The target is altered inheritance of mitochondria protein 41, from Pyrenophora tritici-repentis: SSTSTPENVVLPRLQADLKNAMRSKNKPALNTIRAIQAEIINASKTAKPITTDSALYSLIQKQIKSSSASIEEFRNAKREDLVEKEQAQLDVLQGYSGEIPTVGESEIDELVKSALEGLEEGKRSAGHVMGRVMSSIKGRAVDSEYVSKKIQEVVGAK

The starting design is a minibinder of 64 residues: PPYSPEEEARLRRLRAELIAEVAAKAARHGSPTIRQLARQLAEHYRKNPPGPDVEPVLNFFEGL

Co-folded model of the target and the binder:
Amino acid sequence: SSTSTPENVVLPRLQADLKNAMRSKNKPALNTIRAIQAEIINASKTAKPITTDSALYSLIQKQIKSSSASIEEFRNAKREDLVEKEQAQLDVLQGYSGEIPTVGESEIDELVKSALEGLEEGKRSAGHVMGRVMSSIKGRAVDSEYVSKKIQEVVGAK
Amino acid sequence: PPYSPEEEARLRRLRAELIAEVAAKAARHGSPTIRQLARQLAEHYRKNPPGPDVEPVLNFFEGL
């Protein structure tokens, strides 16, 4: 039996969600789910397949970043029609992102502080803090930007 | 079974090289915060070649 592995919630449901999007003619959901499934298939042919919601979370975050950049480009080009279409797909991505449990900001704050306090003053570098924090997080989805920001705050940027 | 001192040193250097590689990729495509963290970590592990406990850090950067 498996222990300490978080159960997948989003990954196993994608096919059912695809069928629901097809039946309801929900084009933003259909397009988004198809894009996610295409990347899962692509990843299955590499050394790093997407087999957990944690790995899926990383994929979804990359797609959110890409979609947000596209929206800015369309807005700058005054193509509000394309902004609306892309925003609808971004909303679906953000919905999936919100369904994947992540290490909360409070817990990250506590882990970073504990890592720093557990280190001698001469060893309070970003590398030592990061190693301790990520070892504690292992196997769970996390907001990479928040973790990076918090570590920089406690080790003193510059 | 434990590795010999020579094997352990080689593995530590390989891990440092992997971190430098994934950090360089993150530095090219990451936010300013990610880029700064990546540079600091690559430098840190270059000076302090790590044991196997660095795997979660590698996974963090590989997922970016």
């Amino acid at each position: 039996s498996s222990t300490s592995t978080p159960e997948n919630v989003v990954l196993p449901r994608l096919q059912a969600d695809l069928k629901n999007a097809m039946r309801s003619k929900n084009k933003p959901a259909l397009n988004t789910i198809r894009a996610i499934q295409a990347e899962i298939i692509n990843a299955s042919k590499t050394a790093k397949p997407i087999t957990t919601d944690s790995a899926l979370y990383s994929l979804i975050q990359k797609q959110i970043k890409s979609s947000s950049a596209s929206i800015e480009e369309f807005r700058n080009a005054k193509r509000e029609d394309l902004v609306e279409k892309e925003q609808a797909q971004l909303d679906v991505l953000q919905g999936y992102s919100g369904e994947i449990p992540t290490v909360g900001e409070s817990e990250i704050d506590e882990l970073v502080k504990s890592a720093l306090e557990g280190l001698e003053e001469g060893k309070r570098s970003a590398g030592h803090v990061m190693g301790r924090v990520m070892s504690s997080i292992k196997g769970r989805a996390v907001d990479s930007e928040y973790v990076s920001k918090k570590i920089q705050e406690v080790v003193g940027a510059k | 079974p434990p590795y010999s001192p020579e094997e352990e040193a080689r593995l530590r250097r390989l891990r440092a090289e992997l971190i430098a590689e994934v950090a360089a990729k993150a530095a090219r495509h990451g936010s300013p915060t990610i880029r700064q963290l990546a540079r600091q970590l690559a430098e840190h592990y270059r000076k302090n070649p790590p044991g196997p406990d660095v795997e979660p850090v590698l996974n963090f950067f590989e997922g970016l």

The site centres on two helical stretches of the target, Ala126 to Ser135 and Ser144 to Gln152. The binder's second and third helices cover a nonpolar patch there, formed by target Met130, Met134 and Val147, while its tail reaches target Lys48 and Lys62.

All structures and binding effects described here are computed predictions, and none has been measured. Each mutant is made by editing the incumbent, the best binder so far.

Problem: Binder His44 rests against target Gly127 and His128, while binder His29 grazes target Lys65 and binder Tyr45 grazes target Gly127 and Gly131. What is the expected effect of changing all three to Gln?

Solution: Binding is expected to diminish greatly. The mutant has no reliable placement on the target. Flat rings may cover the exposed backbone at the glycines better than Gln does, but the three edits cannot be judged separately.

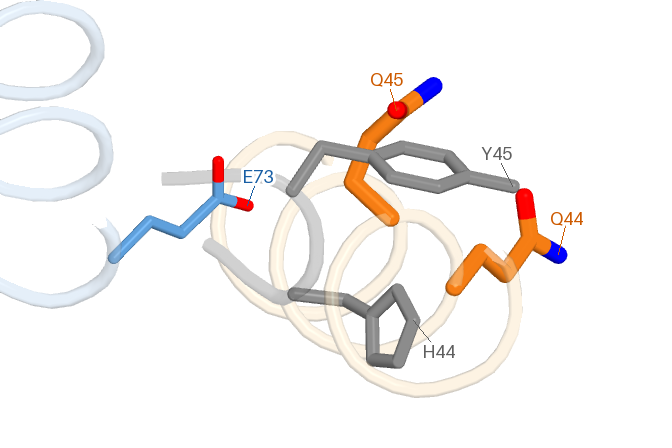
His44 to Gln and Tyr45 to Gln near target Glu73, with the old binder overlaid on the new pose, old side chains gray, new ones orange and target residues blue. Only one of the repeated predictions is pictured each time, with dashes for its possible hydrogen bonds; the text goes by what most predictions agree on, which may be fewer bonds.

Problem: Binder Gly63, in the third helix, lightly touches target Ser58 and Lys62. Does Gly63 to Asn hurt or help?

Solution: It hurts predicted binding, and the binder's position becomes uncertain. A side chain may crowd this spot, or the end of the helix may need glycine's flexibility.

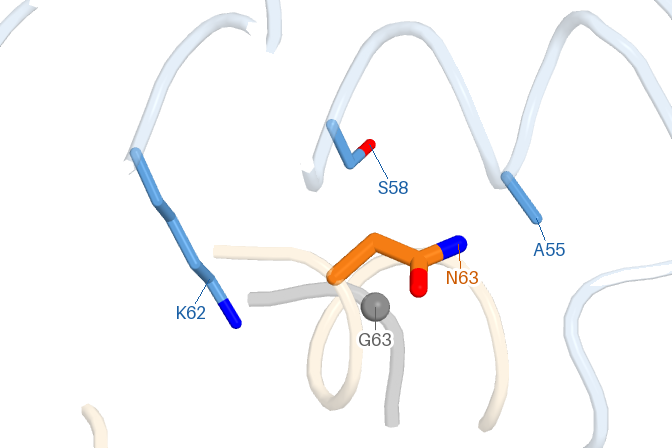
Gly63 to Asn, with target Ala55, Ser58 and Lys62.

Problem: In the binder's second helix, Leu37 contacts target Met130 and Ser148, and Leu41 contacts target Gly127 and Met130. Does changing both to Tyr gain or lose affinity?

Solution: It is predicted to lose a great deal, and no convincing complex emerges. Leucines suit the greasy side chain of target Met130, whereas two larger, hydroxyl-tipped rings probably fit poorly.

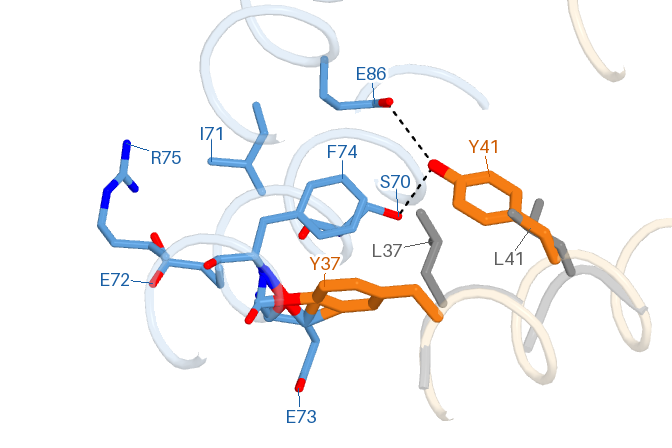
Leu37 to Tyr and Leu41 to Tyr, old binder overlaid on the new pose, with target Ser70 through Arg75 and Glu86.

Problem: Binder Pro56, early in the third helix, sits against target Met134 and Ser135. Is Pro56 to Leu an improvement on the incumbent?

Solution: No, it is a predicted step backward, with no dependable binding arrangement. Both residues are nonpolar, so proline's compact shape or rigid backbone is probably what matters.

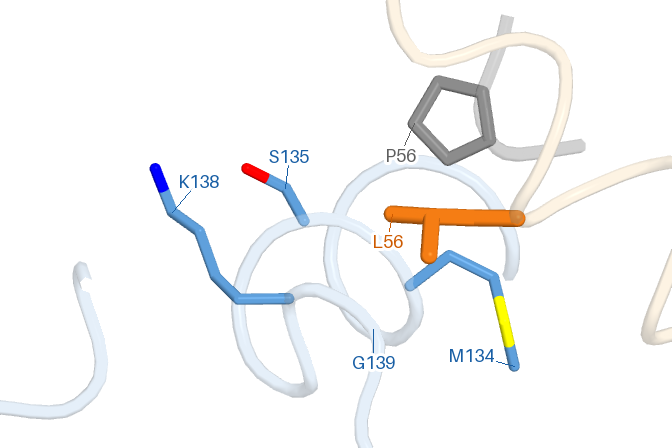
Pro56 to Leu, with target Met134, Ser135, Lys138 and Gly139.

Problem: Binder Phe60 nestles among target Met130, Met134, Ser144 and Val147, and binder Leu37 meets target Met130 and Ser148. With Leu37 to Phe and Phe60 to Thr, is binding up, down or flat?

Solution: Far down, by prediction, and the fit is left unresolved. Small, polar Thr likely leaves the nonpolar patch uncovered, though the added bulk at position 37 may also contribute.

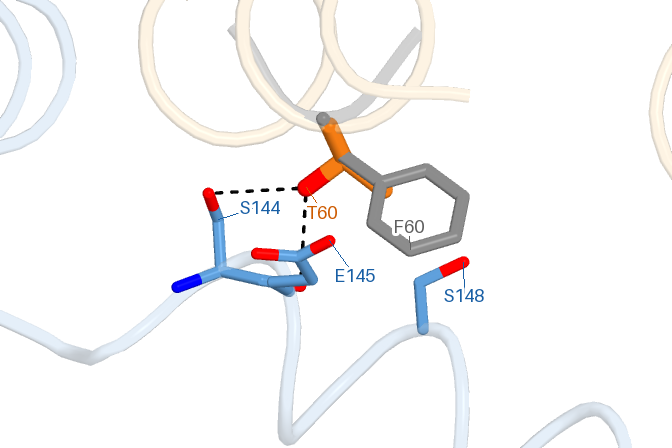
Phe60 to Thr, old binder overlaid on the new pose, with target Ser144, Glu145 and Ser148.

Problem: Binder His44, in the second helix, lies over target Gly127 and His128. What is the binding consequence of His44 to Phe?

Solution: Predicted binding is essentially unaltered, so the incumbent stays. Phe touches the same two residues, suggesting that a ring serves here without histidine's nitrogens. Elsewhere, contacts shift toward target Gln152.

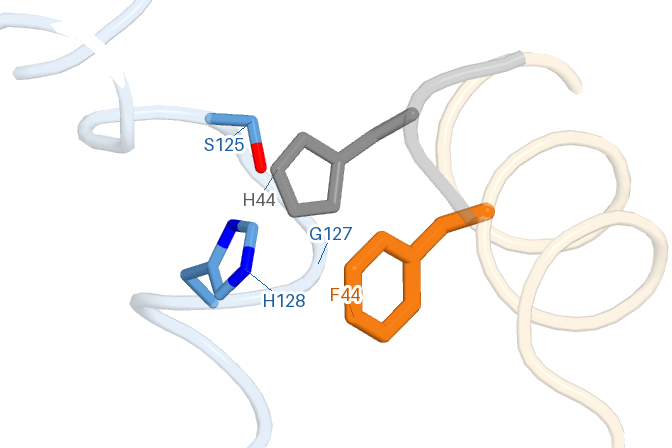
His44 to Phe, with target Ser125, Gly127 and His128.

Problem: Binder Gln36, in the second helix, leans on target Gln152. What effect is expected from Gln36 to Glu?

Solution: It is expected to diminish binding, and the mutant cannot be placed with confidence. Glu is nearly the same shape as Gln, which points to the negative charge as the cause.

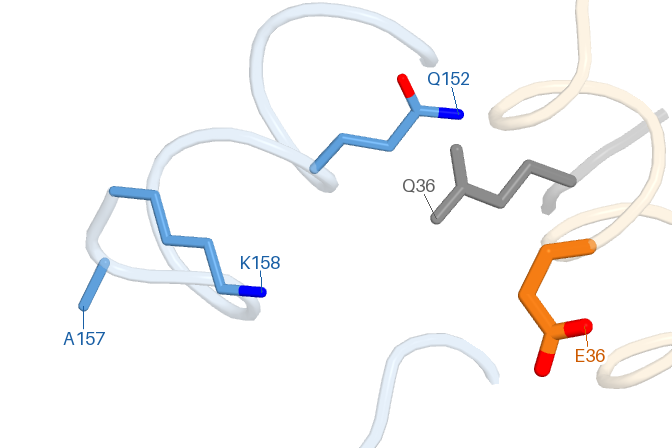
Gln36 to Glu, with target Gln152, Ala157 and Lys158.

Problem: Binder Ile34 skims target Ser144, Glu145 and Ser148, and binder Glu62 forms a salt bridge with target Lys48. Do Ile34 to Arg and Glu62 to Val together hurt or help?

Solution: They hurt predicted binding badly, leaving no trustworthy pose. Val cannot keep the salt bridge, and Arg may be too long for its place. Either could be responsible.

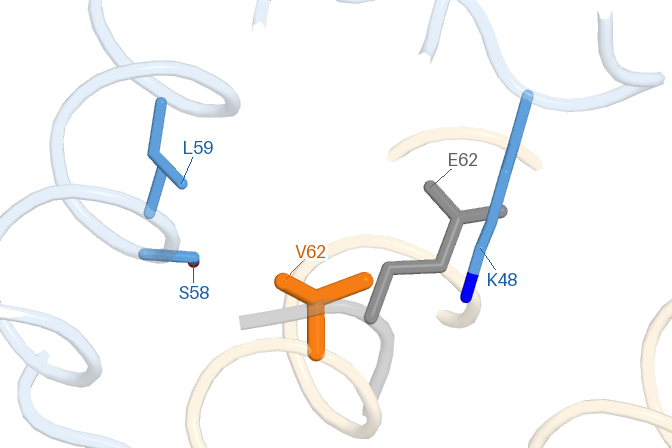
Glu62 to Val, old binder overlaid on the new pose, with target Lys48, Ser58 and Leu59.

Problem: From the second helix, binder Ile34 only just reaches target Ser144, Glu145 and Ser148. Does Ile34 to Tyr alone gain or lose affinity?

Solution: Predicted affinity falls steeply, and the docking is uncertain. Light contact need not mean spare room, and the ring may prop the helices apart.

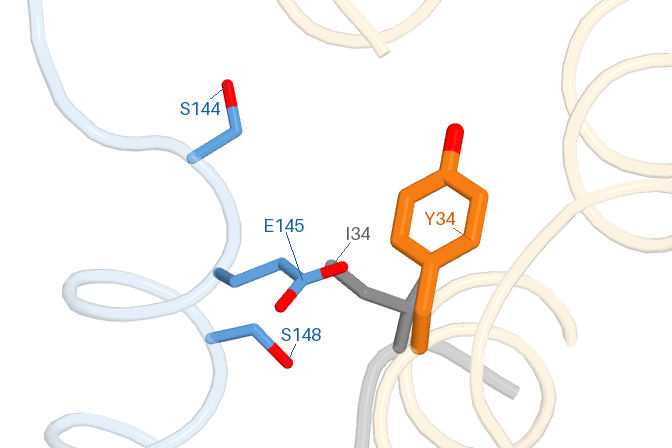
Ile34 to Tyr, with target Ser144, Glu145 and Ser148.

Problem: Binder Gln40 touches target Ala126 and hydrogen-bonds to target Gln152, while binder Ile34 brushes the target helix around Ser148. Does Ile34 to Trp with Gln40 to Tyr improve on the incumbent?

Solution: No, it is a long step backward in predicted binding, without a well-defined complex. Crowding at position 34 is again plausible, as is loss of the glutamine's hydrogen bond.

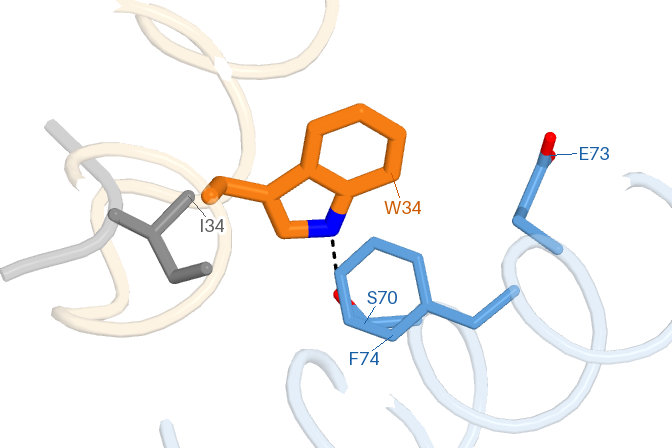
Ile34 to Trp, old binder overlaid on the new pose, with target Ser70, Glu73 and Phe74.

Problem: Binder Gln36 lies against target Gln152. With Gln36 to Lys, is binding up, down or flat?

Solution: Up, as modelled, and this mutant becomes the incumbent. Lys36 itself holds no lasting target contact. Binder Leu37, Leu58 and Asn59 gain contacts with target Gln152, Lys48 and Ala55 respectively, while binder Ser31 and Thr33 lose some. Given the opposite result with Glu, this position seems to prefer positive charge, though no direct partner explains why.

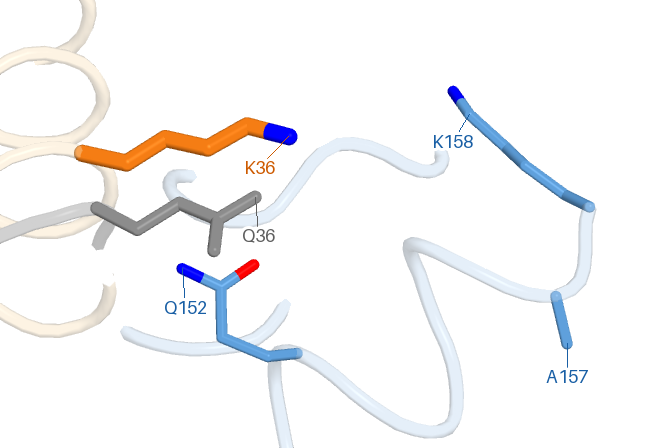
Gln36 to Lys, with target Gln152, Ala157 and Lys158.

Problem: Binder Leu41 now meets target Ala126 and Met130, and binder Pro56 meets target Met134 and Lys138. Binder Asn59 touches target Ala55 and hydrogen-bonds to target Lys48 and, through backbone, Ser58. What follows for binding from Leu41 to Met, Pro56 to Glu and Asn59 to Tyr?

Solution: Predicted binding is much reduced, with no settled placement. A charge beside target Met134 or disrupted hydrogen bonding could be costly, but no edit is isolated.

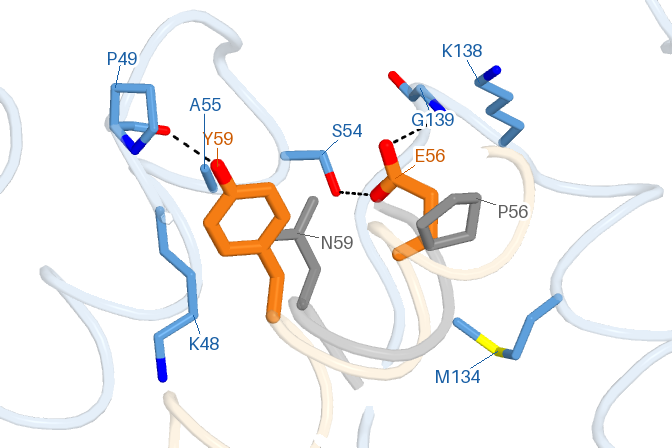
Asn59 to Tyr and Pro56 to Glu, with target residues including Lys48, Ala55, Met134 and Lys138.

Problem: Binder Ile34 grazes target Ser148, and binder Leu41 rests on target Ala126 and Met130. What should be expected from Ile34 to Tyr with Leu41 to Trp?

Solution: Binding is expected to diminish sharply, and no credible pose appears. Tyr34 is already unfavorable in the starting design, so this says little about Trp41 itself.

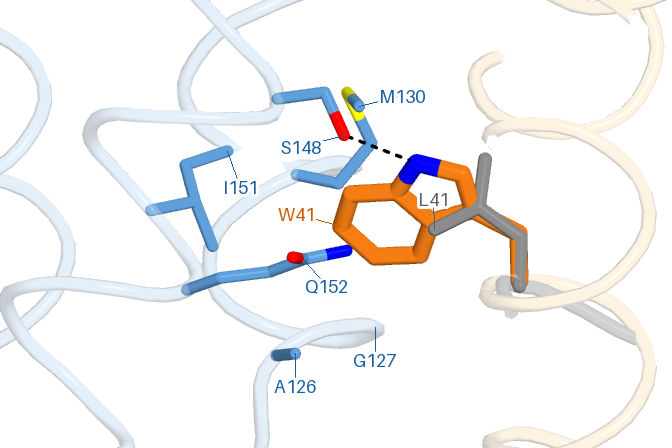
Leu41 to Trp, old binder overlaid on the new pose, with target residues including Ala126, Gly127 and Met130.

Problem: Binder Thr33, near the start of the second helix, now makes only glancing contact with target Gln152. Does Thr33 to Ser hurt or help?

Solution: It helps predicted binding and is carried forward. Ser33 hydrogen-bonds to target Ser148 through both side chain and backbone, and it touches target Lys149 and bonds to that residue's backbone. Binder Ser31 regains a hydrogen bond to target Glu145, and binder Lys36 reaches target Gln152, although binder Leu37 and Leu64 give up some packing. Removing threonine's methyl group probably lets the hydroxyl settle closer to the target helix.

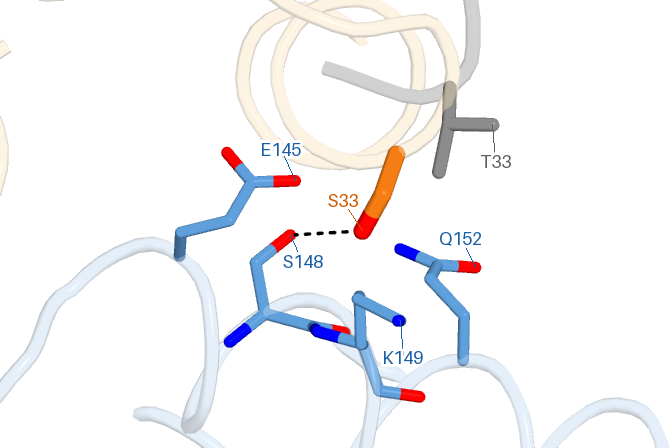
Thr33 to Ser, with target Glu145, Ser148, Lys149 and Gln152.

Problem: Leu18 and Val22, in the binder's first helix, have no persistent contact with the target. Does Leu18 to Arg with Val22 to Ala gain or lose affinity?

Solution: It gains predicted affinity, and both edits are kept. Ala22 still has no regular partner, and Arg18 lies near target Lys48, where like charges should repel. The contacts do not explain the gain.

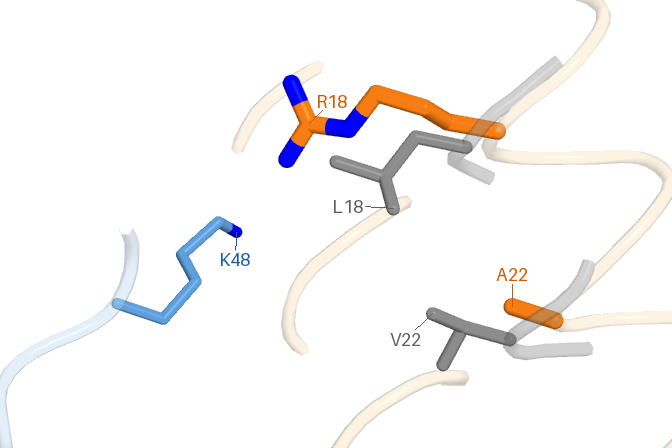
Leu18 to Arg and Val22 to Ala, with target Lys48.

Problem: Binder Asn59, in the third helix, hydrogen-bonds to target Lys48. Is Asn59 to Asp an improvement on the incumbent?

Solution: No, it is predicted to be on par, and the incumbent stands. Despite its complementary charge, Asp59 scarcely reaches the lysine, and binder Leu41 loses contact with target Ala126.

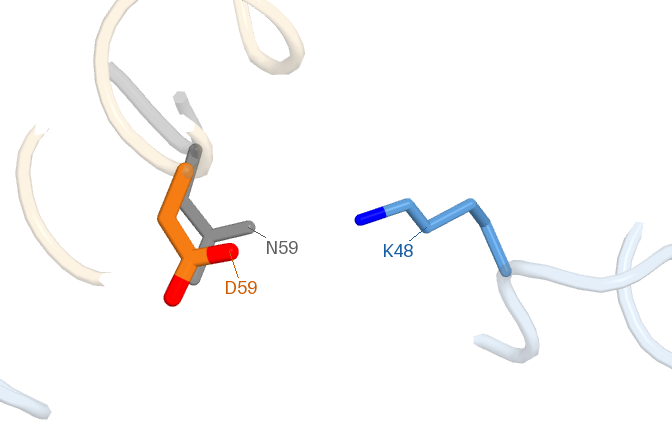
Asn59 to Asp, with target Lys48.

Problem: Binder Ile19, in the first helix, makes no sustained target contact. With Ile19 to Met, is binding up, down or flat?

Solution: Down, by prediction. Met19 also stays off the interface, yet binder Gln40 and Leu41 lose packing against target Ala126, and Leu41 parts from target Met130. Binder Ser33 and Phe61 gain contacts with target Gln152 and Met130 respectively. Altered packing within the binder may be shifting its second helix.

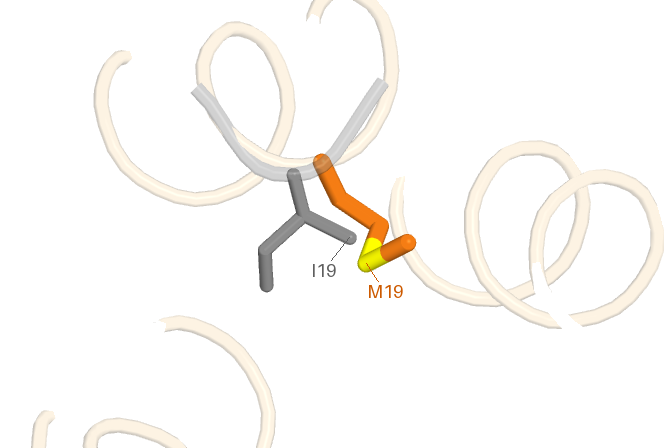
Ile19 to Met, with no target residue near enough to draw.

Problem: Binder Ile19 and Val54, in the first and third helices, lack stable target contacts, while binder Asn59 hydrogen-bonds to target Lys48. What is the consequence of combining Ile19 to Met, Val54 to Ala and Asn59 to Asp?

Solution: Predicted binding is slightly enhanced, and all three edits are kept. Asp59 now forms a salt bridge with target Lys48, while binder Leu41 loses touch with target Ala126. Since neither Met19 nor Asp59 helps alone, the smaller Ala54 may let the helices accommodate them, but it is never tested by itself.

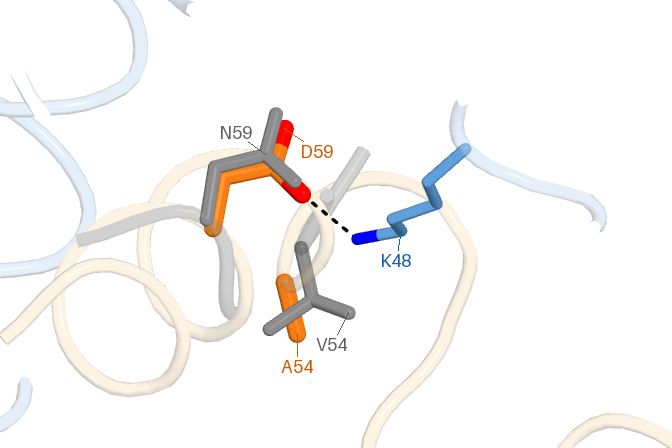
Asn59 to Asp and Val54 to Ala, with target Lys48.

This last mutant is the best design overall, with a confidently modelled interface and far better predicted binding than the start. It carries Leu18 to Arg, Ile19 to Met, Val22 to Ala, Thr33 to Ser, Gln36 to Lys, Val54 to Ala and Asn59 to Asp.

Its sequence is: PPYSPEEEARLRRLRAERMAEAAAKAARHGSPSIRKLARQLAEHYRKNPPGPDAEPVLDFFEGL

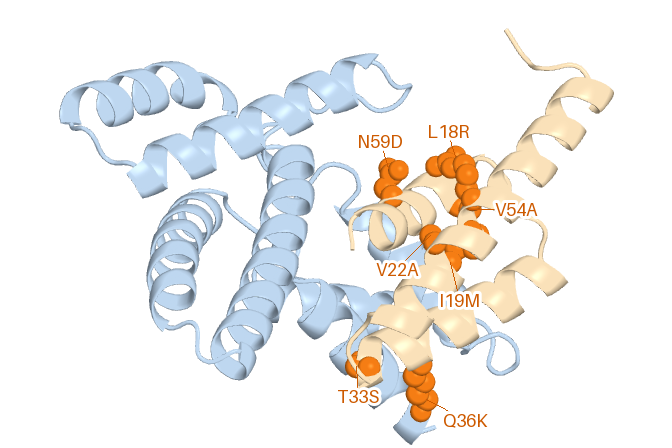
The final complex, with the target pale blue, the binder pale orange and side chains that differ from the start as orange spheres.

The predictions favor a closely fitted nonpolar centre, with binder Leu37, Leu41, Pro56, Val57 and Phe60 covering target Met130, Met134 and Val147. Beside it, they favor keeping Ile at binder position 34 and accept either His or Phe at position 44, over target Gly127 and His128.

Around that centre, the preferred side chains are polar. Binder Ser31 and Ser33 hydrogen-bond to target Glu145 and Ser148, binder Gln40 and Lys36 meet target Gln152, and the acidic Asp59 and Glu62 of the binder pair with target Lys48. Ser33 and Lys36 have the clearest support, since each improves predicted binding as a single edit.

The predictions argue against Tyr at binder position 34, Glu at 36, Leu at 56 and Asn at 63. Less directly, because the evidence comes from combined edits, they discourage aromatic rings at 37 and 41 and a small polar residue at 60. Positions away from the interface also affect predicted binding, and edits there are best judged together with the others they accompany.